Mutating a nanobody against UPF0235 protein KDB31_10990

The target was UPF0235 protein KDB31_10990 from Acidimicrobiales, possibly a single domain of it.

Target sequence: MSEAVWAQQTDRGWVLRIRVQPSAGRSKVVGEHGGALKVRVAAPANEGKANAELVRFLAKTLGVSRGSVELVSGERSRDKAVAVQCDADAIQGLASDLRGR

Starting nanobody, numbered sequentially rather than by an antibody scheme: QVQLVESGGGLVQAGGSLRLSCAASGSTFSSYSMGWYRQAPGKERELVAAIMSIADITYYADSVKGRFTISRDNAKNTVYLQMNSLKPEDTAVYYCAARRSSTSEPYWGQGTQVTVSS

In silico complex, binder last:
Amino acid sequence: MSEAVWAQQTDRGWVLRIRVQPSAGRSKVVGEHGGALKVRVAAPANEGKANAELVRFLAKTLGVSRGSVELVSGERSRDKAVAVQCDADAIQGLASDLRGR
Amino acid sequence: QVQLVESGGGLVQAGGSLRLSCAASGSTFSSYSMGWYRQAPGKERELVAAIMSIADITYYADSVKGRFTISRDNAKNTVYLQMNSLKPEDTAVYYCAARRSSTSEPYWGQGTQVTVSS
Repeated sequence: MSEAVWAQQTDRGWVLRIRVQPSAGRSKVVGEHGGALKVRVAAPANEGKANAELVRFLAKTLGVSRGSVELVSGERSRDKAVAVQCDADAIQGLASDLRGR
Repeated sequence: QVQLVESGGGLVQAGGSLRLSCAASGSTFSSYSMGWYRQAPGKERELVAAIMSIADITYYADSVKGRFTISRDNAKNTVYLQMNSLKPEDTAVYYCAARRSSTSEPYWGQGTQVTVSS
């Protein structure tokens, strides 16, 4: 099993390092870069709309409720930290999908 | 409304320790995500540590991981920052912040000075 460099496990959950790309298309995980998970976010370059879409998309992708995902830092930056209460299996599954094709 | 009062700053020699406290007054402390930020002269304010309203998940900036510990006591409406192995680079004004959500403006304390001398 490989460790996801973009995900730090804590005693109570996870903190993810995210690099956001605004997009007119749909939201998707696009890869790993520079120790971050690159996420294309289907929202205008409006800080509030992009942040809300990121939270919604990560919750859906990791299979948890919206209340289990919260932005920690980077409200006005494309480089963000996001707290998530989820199982390690969800993180490992996403990391495996990105690396295993 | 939430009011935040920091305490515990001061002058300390490199390698030493300080414990900062942030007492919150007002409503529902436990529903807020709490953070410690710092700002050195000529630099932007940066997040140092946070304890999130979801499950008390903690976050640390890379520069302080393993040296600083954030915790909260909901019965006392207080968040703490234990700072060990202090370096001159940690010199800054430290601010407590409280936020209901990632889209809300934070409430800020007035700050407490930490000075680390060699």

Every structure and binding outcome described here was predicted by computation, and none was measured.

With I57F, in CDR2, the predictions suggested that the binder might well bind far less avidly than the starting design. Ile57 had nestled against the target's Arg12, Gly13, Ala83, Val84 and Gln85, where two loops meet the strands. The variant could not be placed reliably, so its contacts were unknown, but a rigid aromatic ring was probably too bulky for this spot.

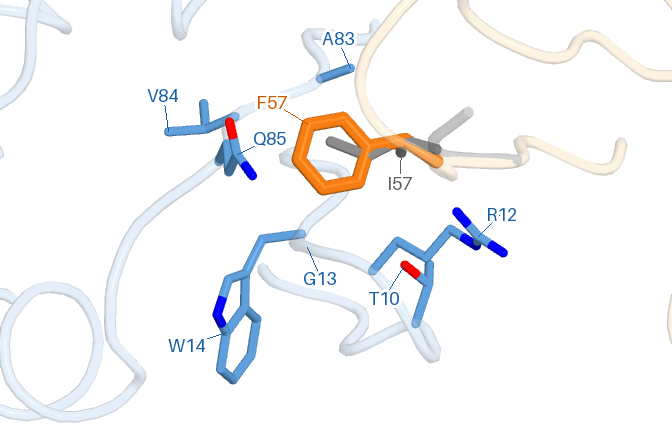
I57F overlaid on the earlier pose near target Arg12, Gly13 and Ala83, with the old side chain gray, the new one orange and target residues blue. In every panel, a dashed line is a polar contact in that particular model; the text counts only contacts that most of the models share.

For A55W, also in CDR2, predicted binding fell steeply. The small Ala55 had rested against Gln85 in a target loop. No trustworthy pose emerged with tryptophan, whose double ring may have needed more room than the loop offered.

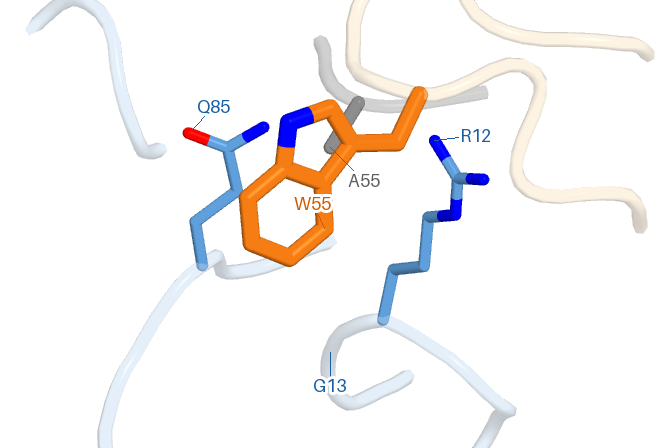
A55W beside target Arg12, Gly13 and Gln85.

The S33F+I54Q variant was assessed next, and its computed binding was much weaker than the starting design's. Ser33 in CDR1 had hydrogen-bonded to the target's Glu70, while Ile54 in CDR2 had lain across Ser68, Val69, Glu70 and Ala83. One mutation removed a hydroxyl and the other put a polar amide on a partly nonpolar surface. Either could have hurt, and the pose was too uncertain to say more.

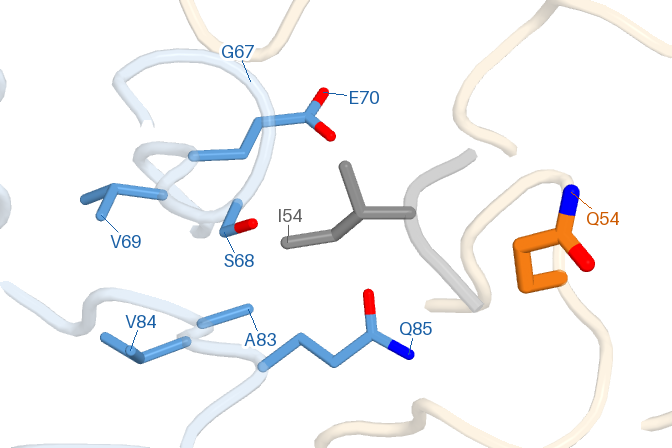
I54Q overlaid on the earlier pose near target Ser68, Val69, Glu70 and Ala83.

A55S+S102A was predicted to destabilize the complex. Ser55 kept the contact with target Gln85 and added hydrogen bonds to Glu70. In CDR3, Ala102 stayed against target Leu71 and gained a backbone hydrogen bond to Asn51. However, among other shifts, the binder's Ile54 left Val69 and Ala83, and Ser33 lost its bond to Glu70. The new polar contacts apparently did not repay these losses.

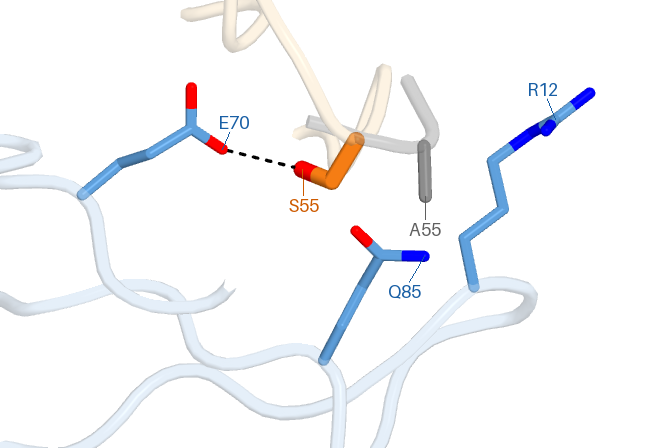
A55S with target Arg12, Glu70 and Gln85.

With I54L+A55N, modelled binding came out stronger than for the starting design. Leu54 kept all the target partners of isoleucine, reached Val84 as well and made a backbone hydrogen bond to Glu70. Asn55 still lay against the target's Gln85, but now hydrogen-bonded to it and to the backbone of Arg12, while the binder's Ile57 gave up Gln85. Wider nonpolar coverage and an amide suited to the polar loops could both have helped. This variant became the working design.

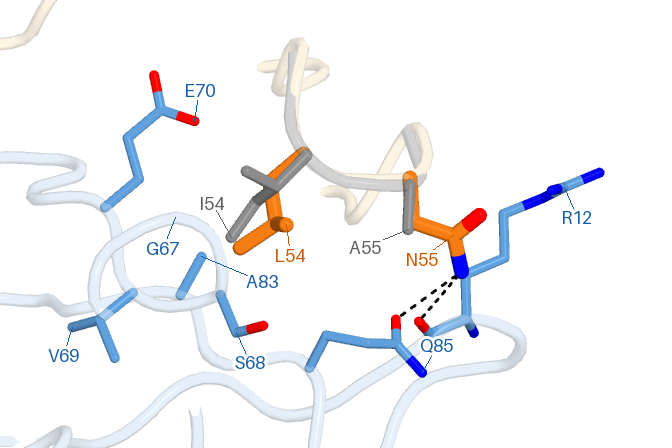
I54L+A55N among target Arg12, Ser68, Val69, Glu70, Ala83 and Gln85.

With N55D, the binder appeared likely to hold the target far less tightly, and no dependable pose was found. Aspartate is about the size of asparagine, but its side chain cannot donate the hydrogen bonds that an amide could offer the target's Arg12 backbone and Gln85. It also placed a second negative charge beside the binder's Asp56. Either effect might have outweighed any attraction to the arginine.

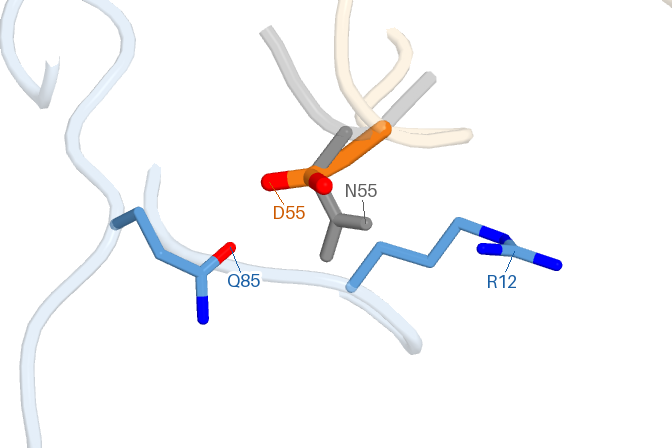
N55D overlaid on the earlier pose beside target Arg12 and Gln85.

For S53K+S102Y, predicted binding rose. In CDR2, Lys53 leaned on the target's Glu70 where serine had hydrogen-bonded to it. In CDR3, Ser102 had touched only target Leu71, whereas Tyr102 also covered Asn51, Ala52 and Val55 of a helix. An aromatic ring suits such a largely nonpolar patch and offered a plausible explanation, although neither mutation was tested alone. Both were carried into the working design.

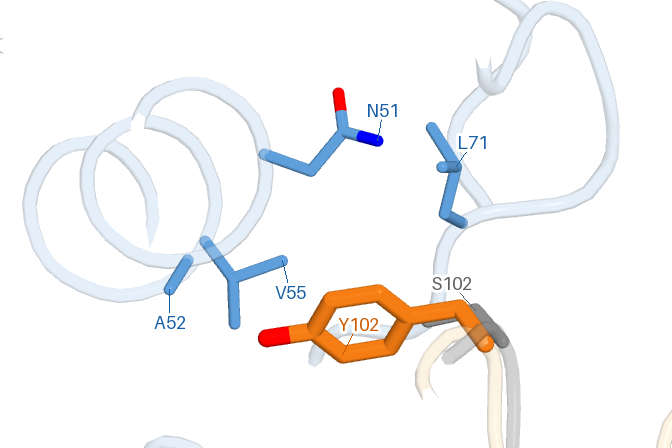
S102Y against target Asn51, Ala52, Val55 and Leu71.

The R99D variant, altered in CDR3, had much weaker computed binding than the working design. Arg99 had formed a salt bridge with Glu75 in a target loop, and Asp99 found no lasting partner. Reversing the charge probably turned attraction into repulsion. The binder's framework Leu47 also left Val72, and a new salt bridge from Lys53 to target Glu70 did not make up the difference.

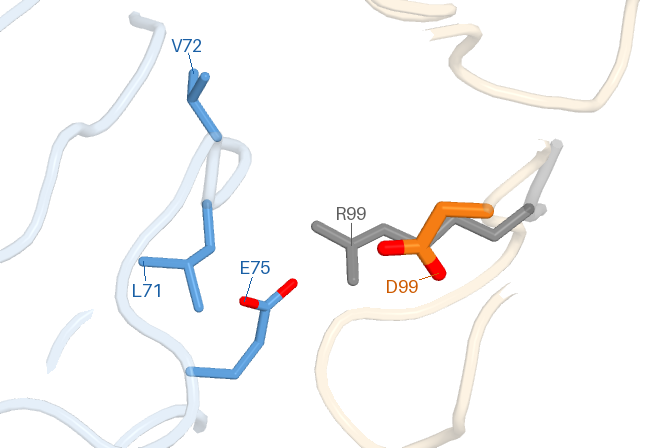
R99D near target Leu71, Val72 and Glu75.

P106Y, further along CDR3, was predicted to stabilize the complex. Pro106 had made no persistent contact, and Tyr106 only grazed the target's Val72, too little to explain the gain directly. Elsewhere, the binder's Arg99 gained a hydrogen bond to the backbone of target Leu71, and Tyr102 gained a backbone hydrogen bond to Glu70. Replacing proline may have let CDR3 settle along this strand, even as Ser33 and Lys53 loosened from Glu70 and Leu47 from Val72. The mutation joined the working design.

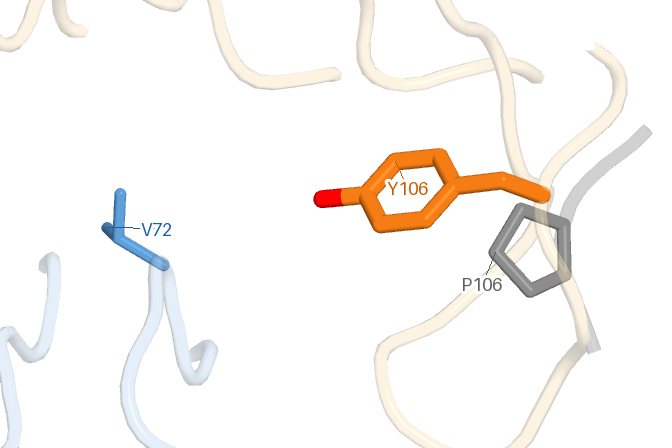
P106Y near target Val72.

With S33N+R100P, modelled binding came out about equal to that of the working design. Asn33 restored a hydrogen bond from CDR1 to the target's Glu70, and CDR3 position 100 had no stable contact as either arginine or proline. Meanwhile, the binder's Arg99 lost its bond to the Leu71 backbone. Gain and loss may have cancelled, and the pair was not kept.

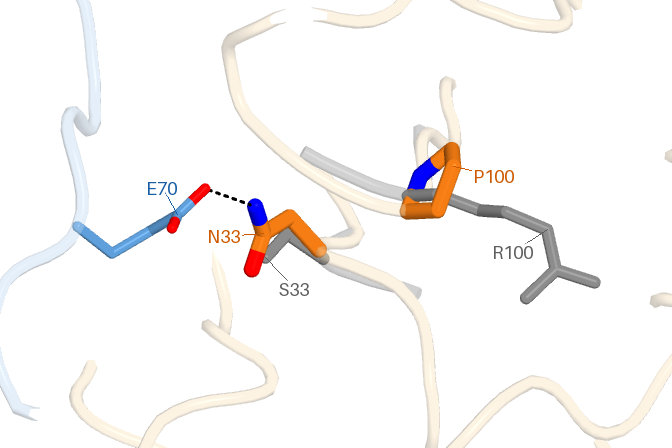
S33N+R100P with target Glu70.

With I57L+Y106T, the binder was expected to bind far less avidly. Leu57 touched the same target residues as isoleucine, namely Arg12, Gly13 and Ala83, while Thr106 lost the light touch on Val72. The binder's Leu47 returned to Val72, but Leu54 slipped off Val69 and Val84, and Asn55 stopped resting on Gln85. Different branching at position 57 may have nudged CDR2 out of place, or losing the tyrosine may have unsettled CDR3.

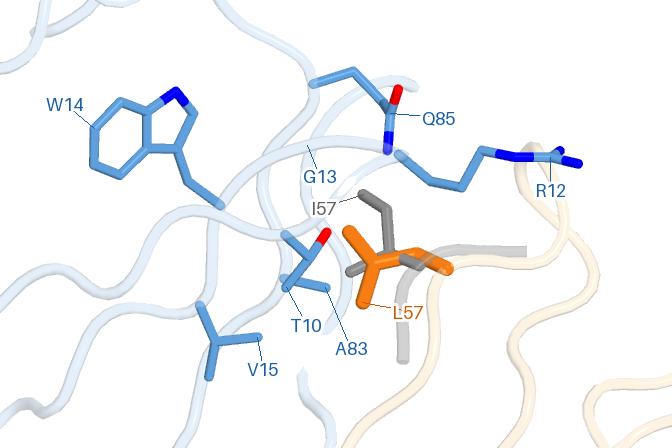
I57L among target Arg12, Gly13, Ala83 and Gln85.

For N55Y, the predicted direction of binding was downward. In the working design, Asn55 by now made several hydrogen bonds with the target's Arg12 and lay against both it and Gln85. Tyr55 retained only the Gln85 contact, and the binder's Tyr102 lost its backbone bond to Glu70. A large ring seemed unable to reproduce the close polar fit of a short amide.

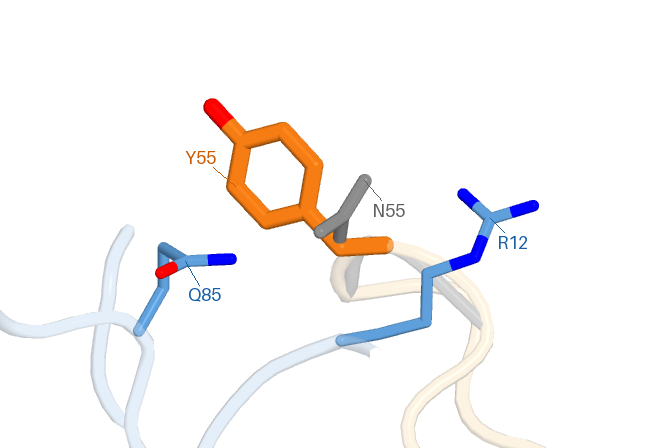
N55Y beside target Arg12 and Gln85.

Binding of the L54M+D56L variant, with both mutations in CDR2, was computed to be much weaker than the working design's. Leu54 had covered the target's Ser68, Val69, Ala83 and Val84, but Met54 held none of them consistently. Leu56 rested on Arg12 as aspartate had, though without the complementary charge. Between them, the binder's Asn55 lost its hydrogen bonds to Arg12, and Ser33 regaining Glu70 was no remedy. Being hydrophobic was apparently not enough at position 54, although D56L may have shared the blame.

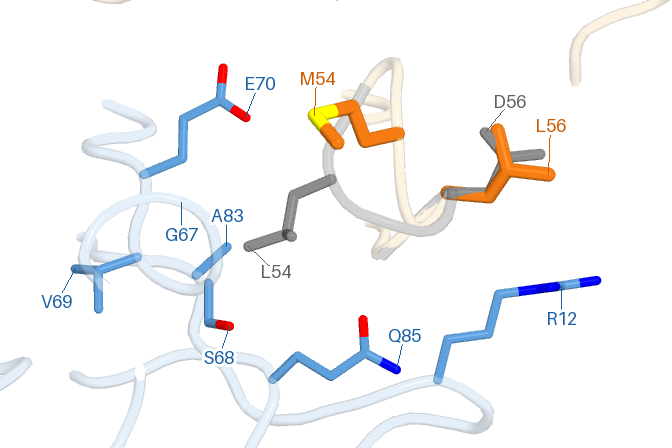
L54M+D56L near target Arg12, Ser68, Val69 and Ala83.

K53P+Y102S was predicted to destabilize the complex severely, and left no credible pose. Lys53 had only brushed the target's Glu70, but proline could have distorted the CDR2 backbone. Returning to serine at position 102 removed the ring that had covered target Asn51, Val55 and Leu71. The two effects could not be separated.

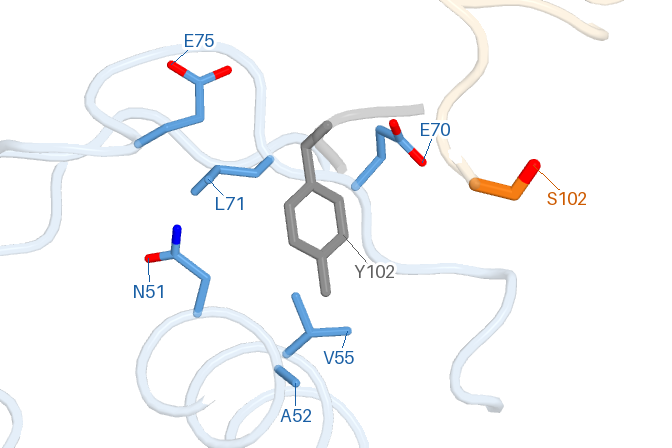
Y102S overlaid on the earlier pose near target Asn51, Val55, Glu70 and Leu71.

With M52H, in CDR2, modelled binding came out far weaker than for the working design. Met52 had stretched over Glu70 and Val72 on a target strand. The variant's placement was too uncertain to show contacts, but a stiff, polar imidazole was probably a poor substitute for a flexible, nonpolar chain there.

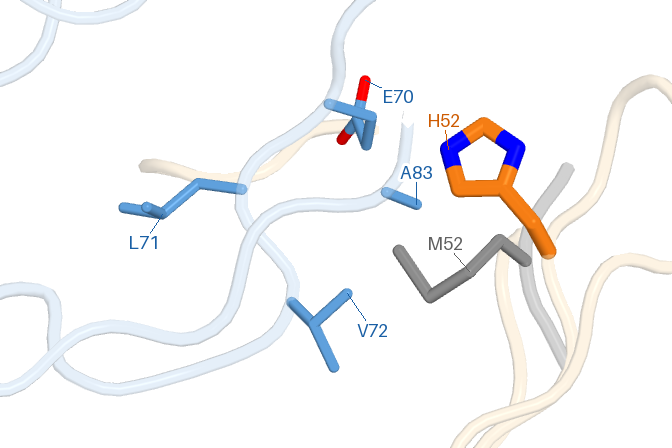
M52H overlaid on the earlier pose near target Glu70, Leu71, Val72 and Ala83.

With L54H+T58V, the predictions pointed to less avid binding. His54 kept no lasting hold on the patch that leucine had covered, and the binder's Asn55 lost much of its contact with target Arg12. Val58, also in CDR2, skimmed the target's Thr10 and Val15 just as threonine had. Although Met52 reached target Ala83 and Ile57 reached Val84, lost packing at position 54 seemed the likelier cause of the decline.

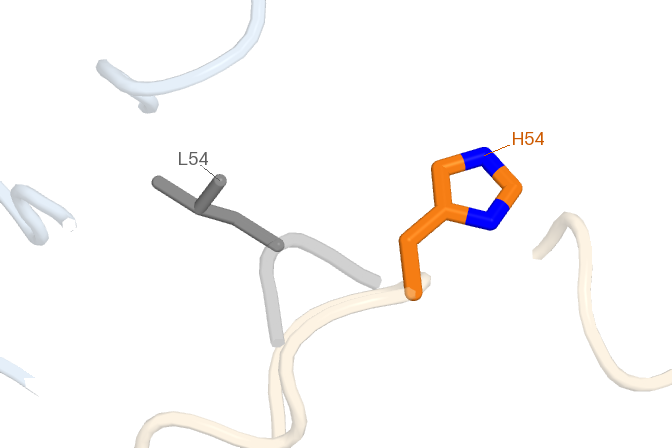
L54H with the old binder overlaid on the new pose, where no target residue is close enough to be drawn.

For I57V+T58I, predicted binding declined. Val57, one carbon shorter than isoleucine, kept the target's Ala83 but no longer reached Arg12 or Gly13. Ile58 still only skimmed target Thr10 and Val15, and the binder's Leu47 regained Val72. The shorter reach at position 57 was the more plausible cause, though it was not tested alone.

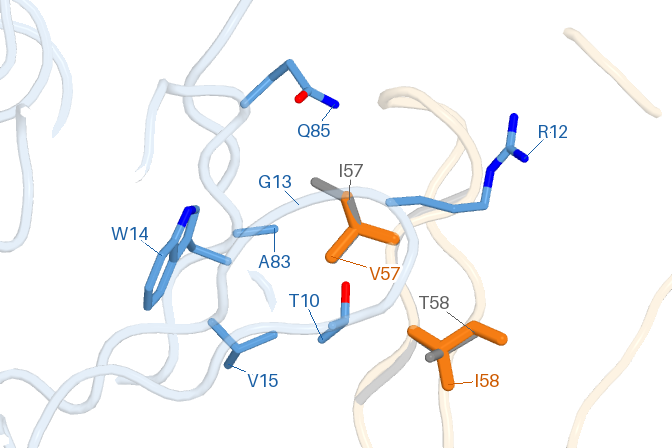
I57V+T58I near target Thr10, Arg12, Gly13, Val15 and Ala83.

The best design overall carried S53K+I54L+A55N+S102Y+P106Y. It was predicted to bind far better than the starting nanobody, with a confidently modelled interface.

Final sequence: QVQLVESGGGLVQAGGSLRLSCAASGSTFSSYSMGWYRQAPGKERELVAAIMKLNDITYYADSVKGRFTISRDNAKNTVYLQMNSLKPEDTAVYYCAARRSYTSEYYWGQGTQVTVSS

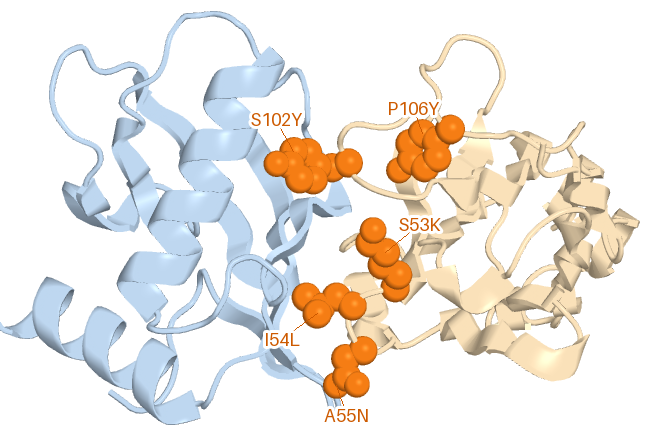
The whole final complex, with the target pale blue, the binder pale orange and the side chains that differ from the start shown as orange spheres.

Against this target, the predictions favored a closely fitted CDR2. They preferred flexible, nonpolar Met52 over the target's Glu70 and Val72, a branched aliphatic residue such as Leu54 on Ser68, Val69, Ala83 and Val84, and the neutral amide of Asn55 between Arg12 and Gln85. Ile57 fitted against target Arg12, Gly13 and Ala83, and every variant that replaced it fared worse.

In CDR3, the predictions favored positively charged Arg99, which paired with target Glu75 and hydrogen-bonded to the backbone of Leu71 and Val72. The best design also had aromatic Tyr102 between the target's helix and Leu71, and tyrosine in place of proline at position 106, whose benefit was probably indirect. Contacts that were never tested by mutation included the binder's Tyr59 on target Val72 and Ala81, and the salt bridge from framework Asp62 to target Arg17.

The predictions argued against aromatic bulk at binder positions 55 and 57, negative charge at 55 or 99, and histidine at 52. With less certainty, since they were tried only in pairs, they also disfavored polar residues or methionine at 54. Extra hydrogen bonds to the target's Glu70 did not by themselves mark a better design, and the favored variants were those that kept CDR2 packed and Arg99 engaged.